Design review of a minibinder against ribonuclease VapC

The target was ribonuclease VapC from Pseudomonadota.

Target sequence: MIYLDTSVLGAIFFRESGAVNLVTRLESQRKTKLMISAWTLTEMASIGGIKQRTGAIDADTRQQAIANFQRFASMRLVTVEIDPTDFRTAAVLIESPAVLRAGDALHLAIARRLGAKIASLDHRLCAATEVLGMARFELL

Starting binder sequence: SLEEQFELGKIVMENPGDNPKLKEIYEEYKELIKIARDPDSELSDEEILKRNKEILKDFYANGYGKR

Predicted complex (target, then binder):
């Protein structure tokens, strides 16, 4: 089981640098369960809004990127429900020596509860997994 | 089987909008899918995978909104 944080999906669907390797890497995982959460849906919407407001993409491009992501999520991803304990676990993780933003801590809390390897492009999140002894899925 | 593997790339490249370069690349991708579906294809799976990655590289190099 692999839990994908939003940095991976954002790079793929908003066509960020290096996304080709992510696409081919994930395509090789046909039989592996790929997981996201409802928090991922919120973060993808937020990224699209930021990119449109800053002029990086126009409204049509934003709409198409989100539609493509939602289609891929419905076809290939398991969207897990957030458990109330995930918020409590995330708070505990933030209190640890690991340096984490609240959204990243929630991803880690969910991945830990599921026993999933986490896939992320976020250097702070990756460093936190090492501090916390959490398993990662190598993207490169 | 390879056709099934390419689902993410297919979804990413769908609806290239009005960008003529992205449209051309998407047409190239559709031809590769025909080759991957064809049991009589002369290309090996390794060659098809290599071409898939090259097409994806071209698609991403042209980026959203770039002309």
């Amino acid at each position: 089981m692999i839990y994908l944080d939003t940095s991976v999906l954002g790079a793929i669907f908003f066509r960020e640098s290096g996304a080709v390797n992510l696409v081919t890497r994930l395509e090789s995982q046909r039989k592996t369960k790929l997981m996201i959460s409802a928090w991922t849906l919120t973060e993808m919407a937020s990224i699209g809004g930021i990119k449109q407001r800053t002029g990086a993409i126009d409204a049509d491009t934003r709409q198409q990127a989100i539609a493509n992501f939602q289609r891929f999520a419905s076809m290939r991803l398991v969207t897990v429900e957030i458990d109330p304990t995930d918020f409590r676990t995330a708070a505990v993780l933030i209190e640890s020596p690991a340096v984490l933003r609240a959204g990243d801590a929630l991803h880690l809390a969910i991945a830990r509860r599921l026993g999933a390897k986490i896939a992320s492009l976020d250097h702070r999140l990756c460093a936190a997994t090492e501090v916390l002894g959490m398993a990662r899925f190598e993207l490169l | 089987s390879l056709e099934e593997q390419f689902e993410l790339g297919k979804i990413v490249m769908e609806n290239p909008g009005d960008n003529p370069k992205l449209k051309e690349i998407y047409e190239e991708y559709k031809e590769l899918i025909k080759i991957a579906r064809d049991p009589d294809s002369e290309l090996s799976d390794e060659e098809i995978l290599k071409r898939n990655k090259e097409i994806l590289k071209d698609f991403y190099a042209n980026g959203y909104g770039k002309r």

Every structure and binding outcome described here was predicted by computation, and none was measured.

The first step changed the binder's asparagine 15 to aspartate, and the variant was predicted to bind about as well as the starting design. This loop residue had only brushed the target's Gln64, Asn68 and Arg71, and the aspartate kept just the faint contact with Gln64. Its negative charge found no partner in Arg71. A hydrogen bond from the backbone of the binder's Ile11 to the target's Asn68 also disappeared, at no apparent cost. The mutation was not kept.

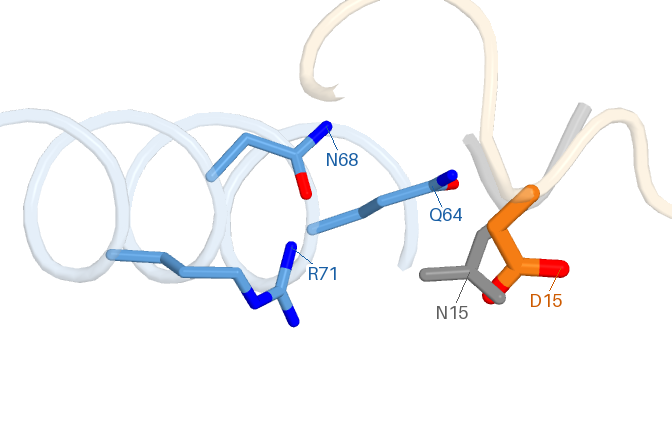
Asparagine 15 to aspartate, with the old side chain in gray, the new one in orange and the target's Gln64, Asn68 and Arg71 in blue. In every panel, a dashed line is a polar contact in that particular model; the discussion ignores those that don't recur across predictions.

With leucine 8 changed to glutamate, the binder was predicted to bind far more weakly. Leu8, in the first helix, had nestled among the target's Ile12, Phe13, Val23, Leu26, Glu27 and Phe72, a largely hydrophobic patch. The variant could not be placed reliably on the target. A carboxylate there would have to shed water with no positive partner, and would sit beside the acidic Glu27, which probably explains the loss. Leucine stayed.

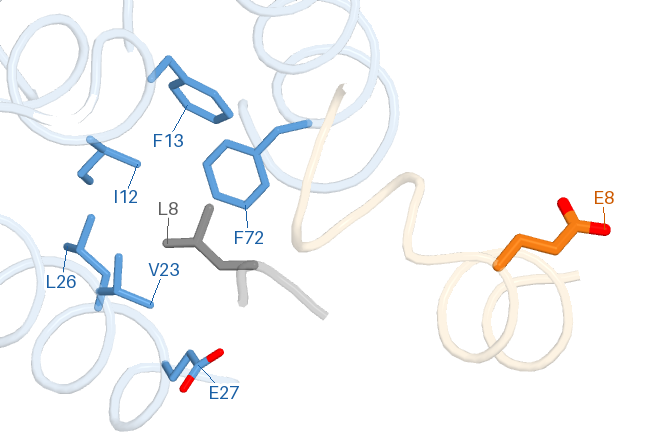
Leucine 8 to glutamate, overlaid on the earlier design's pose, with the target's Ile12, Phe13, Val23, Leu26, Glu27 and Phe72.

Changing glutamine 5 to tyrosine left predicted binding essentially unchanged. The glutamine, in the loop before the first helix, had rested against the target's Glu27 and Arg30, and the tyrosine did the same, while the binder's Val12 lost touch with the target's Phe13. The position evidently had room for a ring but gained nothing from one, and glutamine was retained.

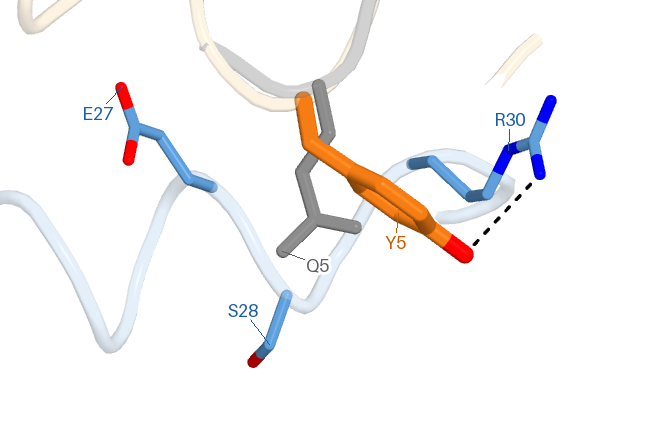
Glutamine 5 to tyrosine, beside the target's Glu27, Ser28 and Arg30.

Next came glycine 17 to serine, which was predicted to bind neither better nor worse. The loop glycine had grazed the target's Gln64, whereas the serine made no lasting contact. The binder's Val12 again slipped off the target's Phe13, suggesting that this contact was easily disturbed. The mutation was set aside.

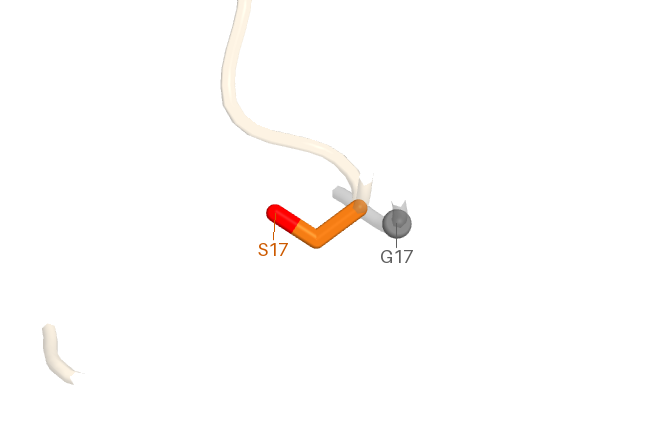
Glycine 17 to serine, with no target residue near enough to be drawn.

The mutation of glutamate 14 to aspartate gave a design predicted to bind about as tightly as before. Glu14, in the first helix, had formed a salt bridge with the target's Arg71, and the shorter aspartate preserved it. A long, flexible arginine can plausibly adjust to either acid. The starting sequence remained the best design so far.

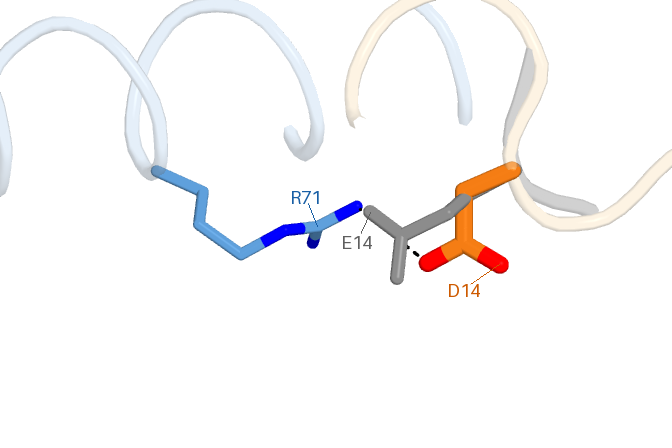
Glutamate 14 to aspartate, next to the target's Arg71.

Tyrosine 64 to phenylalanine made no real difference to predicted binding. In the third helix, the binder's Tyr64 had hydrogen bonded to the backbone of the target's Phe13 and leaned on Phe14, Arg15 and Thr61. Phenylalanine, lacking the hydroxyl, gave up that bond but kept the packing and also reached the target's Ile57. Either the new contact offset the loss or the bond had been worth little. Tyrosine was left in place.

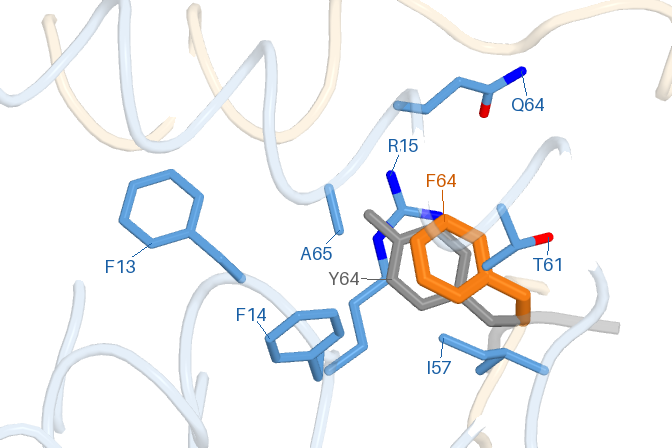
Tyrosine 64 to phenylalanine, among target residues including Phe13, Phe14, Arg15, Ile57 and Thr61.

When glutamate 7 was changed to aspartate, the design was predicted to bind better. Glu7, in the first helix, had lain against the target's Met75. The aspartate instead sat near the target's Glu27, a pairing of like charges that would ordinarily be unfavorable, so its own contacts did not explain the gain. However, the backbone of the binder's Leu8 acquired a hydrogen bond to Glu27. The shorter side chain may have let the start of the helix settle where its exposed backbone amides could meet that carboxylate. This became the best design so far, and Asp7 was carried forward.

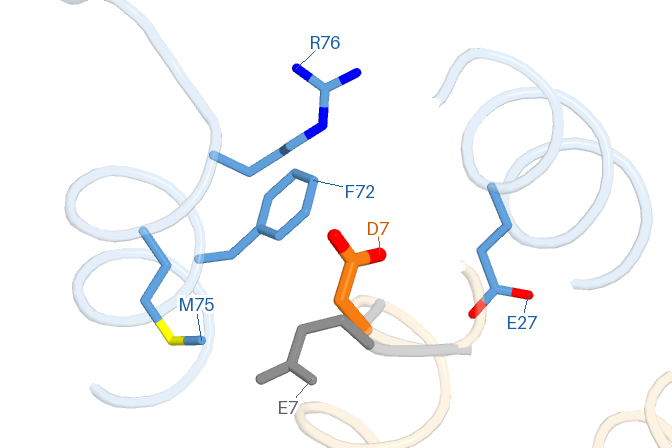
Glutamate 7 to aspartate, with the target's Glu27, Phe72, Met75 and Arg76.

The following step, arginine 67 to lysine, was predicted to bind on a par with the best design so far. Both side chains, at the very end of the binder, made only glancing contact with the target's Asp58. The swap preserved a positive charge at the fringe of the interface, where its exact shape seemed unimportant. Arginine was kept.

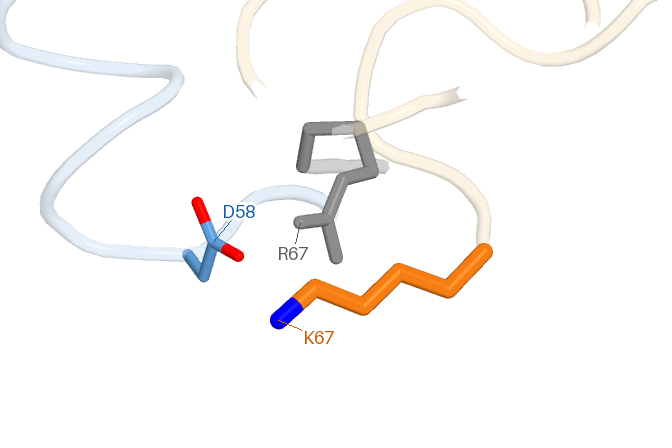
Arginine 67 to lysine, with the old binder superimposed on the new pose, near the target's Asp58.

After alanine 61 was mutated to glycine, the binder was predicted to bind more tightly. Neither residue, in the third helix, made a persistent contact with the target, so the contacts offered no explanation. Glycine usually destabilizes a helix, though here it might have eased the placement of the binder's neighboring Phe59 and Tyr60, which did touch the target. The design with Asp7 and Gly61 became the best design so far.

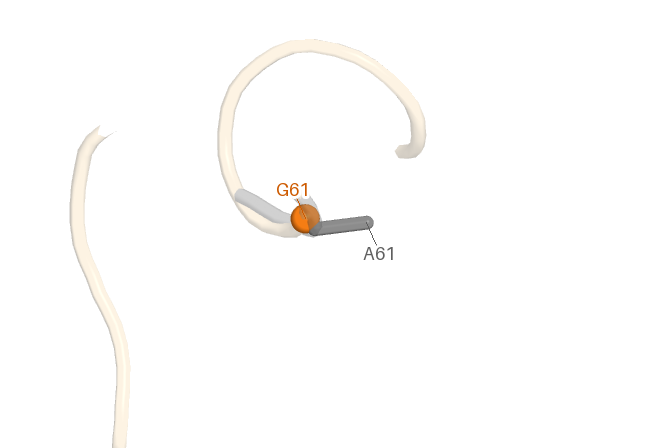
Alanine 61 to glycine, with no target residue within drawing range.

Replacing tyrosine 64 with alanine produced no appreciable change in predicted binding. By this stage the tyrosine rested only on the target's Arg15, and alanine reduced that to a slight touch. Together with the phenylalanine result, this suggested that neither the hydroxyl nor the ring was essential. With nothing gained, the mutation was dropped.

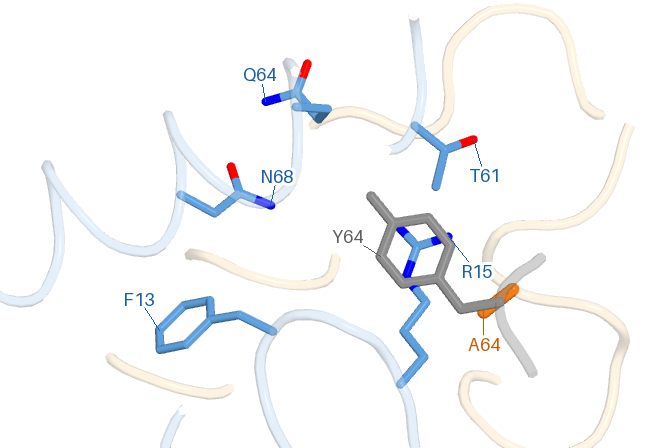
Tyrosine 64 to alanine, with the target's Phe13, Arg15, Thr61, Gln64 and Asn68.

The variant with phenylalanine 6 changed to histidine was predicted to bind much worse. Phe6, just ahead of the first helix, had scarcely met the target's Glu27, yet the variant had no dependable binding pose. So slight a contact could not account for so large a loss. Perhaps a nonpolar side chain here supported the binder's own fold or positioned the helix, a job the more polar histidine would do poorly. Phenylalanine remained.

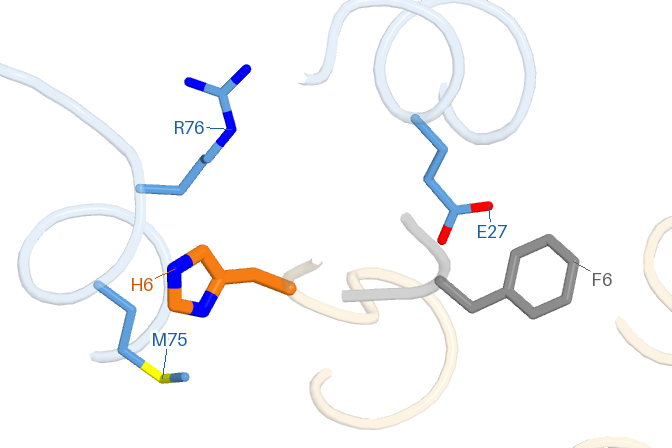
Phenylalanine 6 to histidine, overlaid on the earlier design's pose, near the target's Glu27, Met75 and Arg76.

Isoleucine 11 to tryptophan yielded a binder predicted to bind far more weakly than the best design so far. From the first helix, Ile11 had fitted against the target's Asn68, Arg71, Phe72 and Met75. With tryptophan, the prediction settled on no trustworthy arrangement of the complex. Both residues are hydrophobic, so size and shape were the likelier problem, with the broad indole ring perhaps holding the helix away from the target. The mutation was discarded.

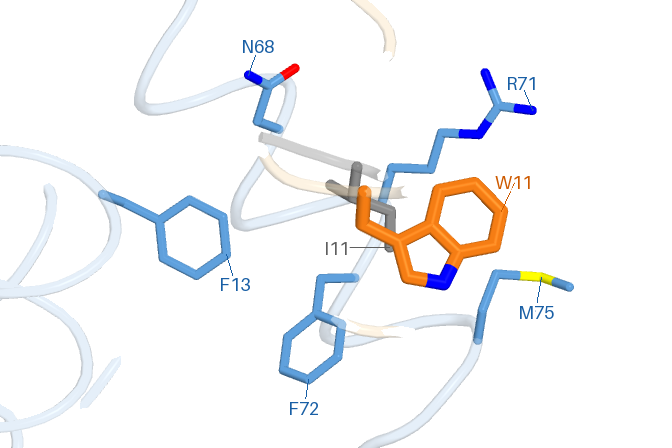
Isoleucine 11 to tryptophan, with the target's Phe13, Asn68, Arg71, Phe72 and Met75.

With glutamine 5 mutated to isoleucine, the design was predicted to bind worse. Isoleucine touched the target's Glu27 and Arg30 just as glutamine had, so the contacts did not reveal the cause. Since the larger tyrosine had been tolerated, bulk alone was an unlikely reason. Isoleucine branches close to the backbone and has no polar group, and either feature might have suited this loop and its charged neighbors poorly. Gln5 was retained.

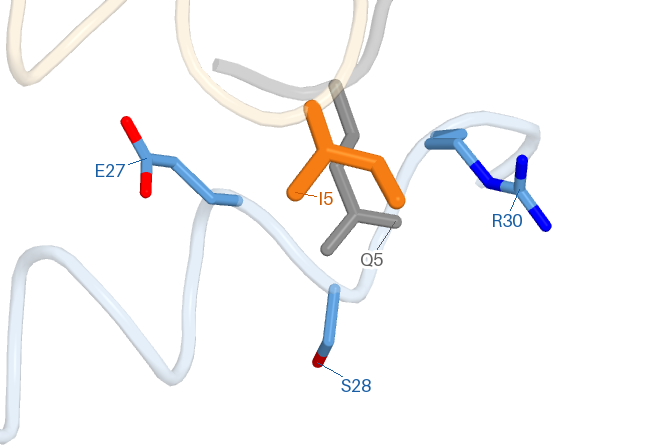
Glutamine 5 to isoleucine, beside the target's Glu27, Ser28 and Arg30.

Another step changed leucine 22 to aspartate, and this variant was predicted to bind more tightly. Leu22, in the second helix, had made no regular contact with the target, whereas the aspartate formed a salt bridge with the target's Arg15. The backbone of the binder's Phe59 also gained a hydrogen bond to Arg15, and its Tyr60 gained packing against the target's Ile12, although its Gln5 drew away from the target's Glu27. The new charge probably held the arginine in place and helped seat the third helix. Asp22 joined Asp7 and Gly61 in the best design so far.

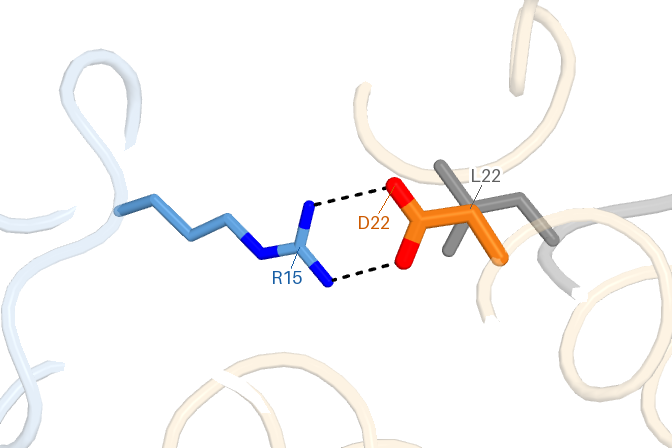
Leucine 22 to aspartate, with the target's Arg15.

For lysine 57 to glutamine, predicted binding stayed level. Lys57, in the third helix, had lain against the target's Val20, and glutamine did likewise. That contact presumably relied on the hydrocarbon stem the two residues share, with little role for the charge. The mutation was not adopted.

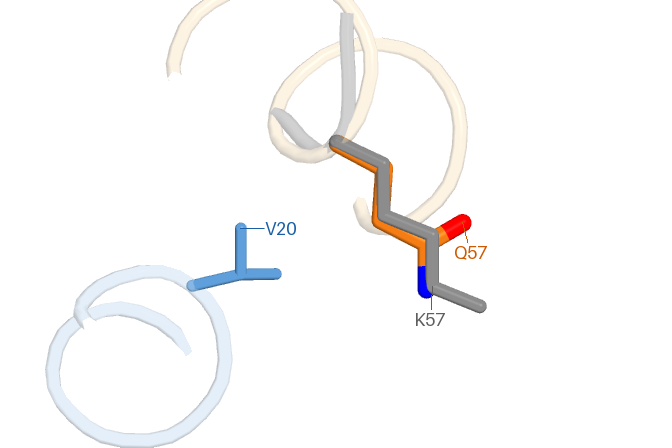
Lysine 57 to glutamine, against the target's Val20.

Changing phenylalanine 6 to leucine gave a variant predicted to bind about equally well. Like phenylalanine, leucine only skimmed the target's Glu27. The backbone of the binder's Ser1 picked up a hydrogen bond to the target's Arg30, and its Gln5 returned to Glu27, without evident benefit. Tolerance of leucine but not histidine suggested that this position needed nonpolar character more than a ring. Phe6 was kept.

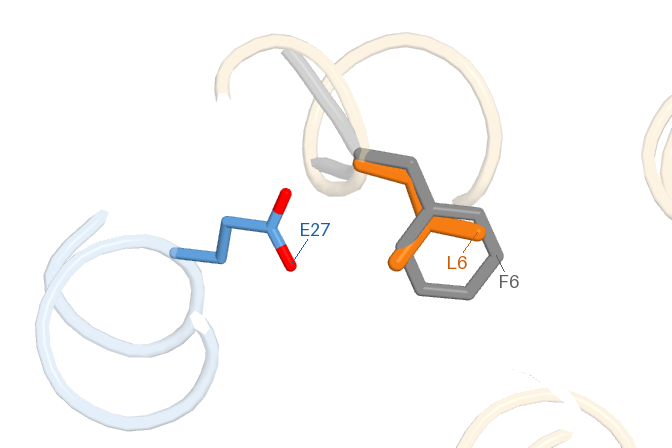
Phenylalanine 6 to leucine, near the target's Glu27.

The best design overall combined glutamate 7 to aspartate, alanine 61 to glycine and leucine 22 to aspartate, and it was predicted to bind far better than the starting design. In its confidently modelled interface, Asp7 remained near the target's Glu27 and also rested on Met75.

Final binder sequence: SLEEQFDLGKIVMENPGDNPKDKEIYEEYKELIKIARDPDSELSDEEILKRNKEILKDFYGNGYGKR

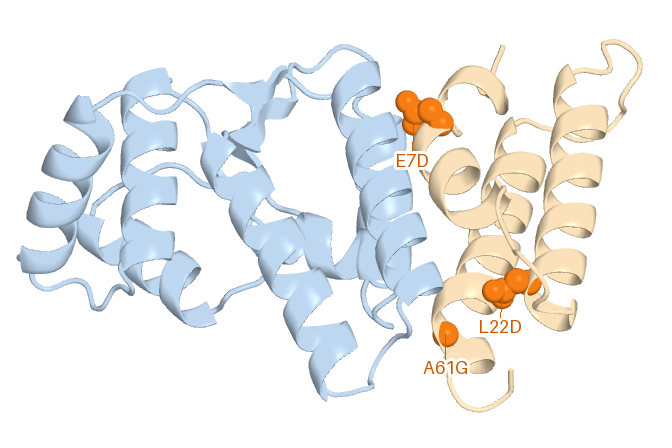
The whole final complex, with the target in pale blue, the binder in pale orange and the side chains that differ from the start as orange spheres.

The predictions favored a binder with well-fitted aliphatic side chains on its first helix: Leu8 in the hydrophobic patch around the target's Ile12, Phe13, Val23, Leu26 and Phe72, and Ile11 against the target's Phe72 and Met75. They also favored aspartate at binder position 7, with the backbone of Leu8 and Gly9 bonded to the target's Glu27, and aspartate at position 22 to pair with the target's Arg15. Either acid at position 14 served the target's Arg71. On the binder's third helix, Lys53, Leu56, Phe59 and Tyr60 covered the target's surface from Ile12 to Thr24, though none was tested by mutation, and glycine was preferred to alanine at position 61.

Binder positions 15, 17, 57, 64 and 67 tolerated the substitutions tried. The predictions argued most strongly against an acid at position 8, a residue as bulky as tryptophan at position 11, and histidine at position 6, where nonpolar phenylalanine or leucine served. They also disfavored isoleucine at position 5, which accepted glutamine or tyrosine.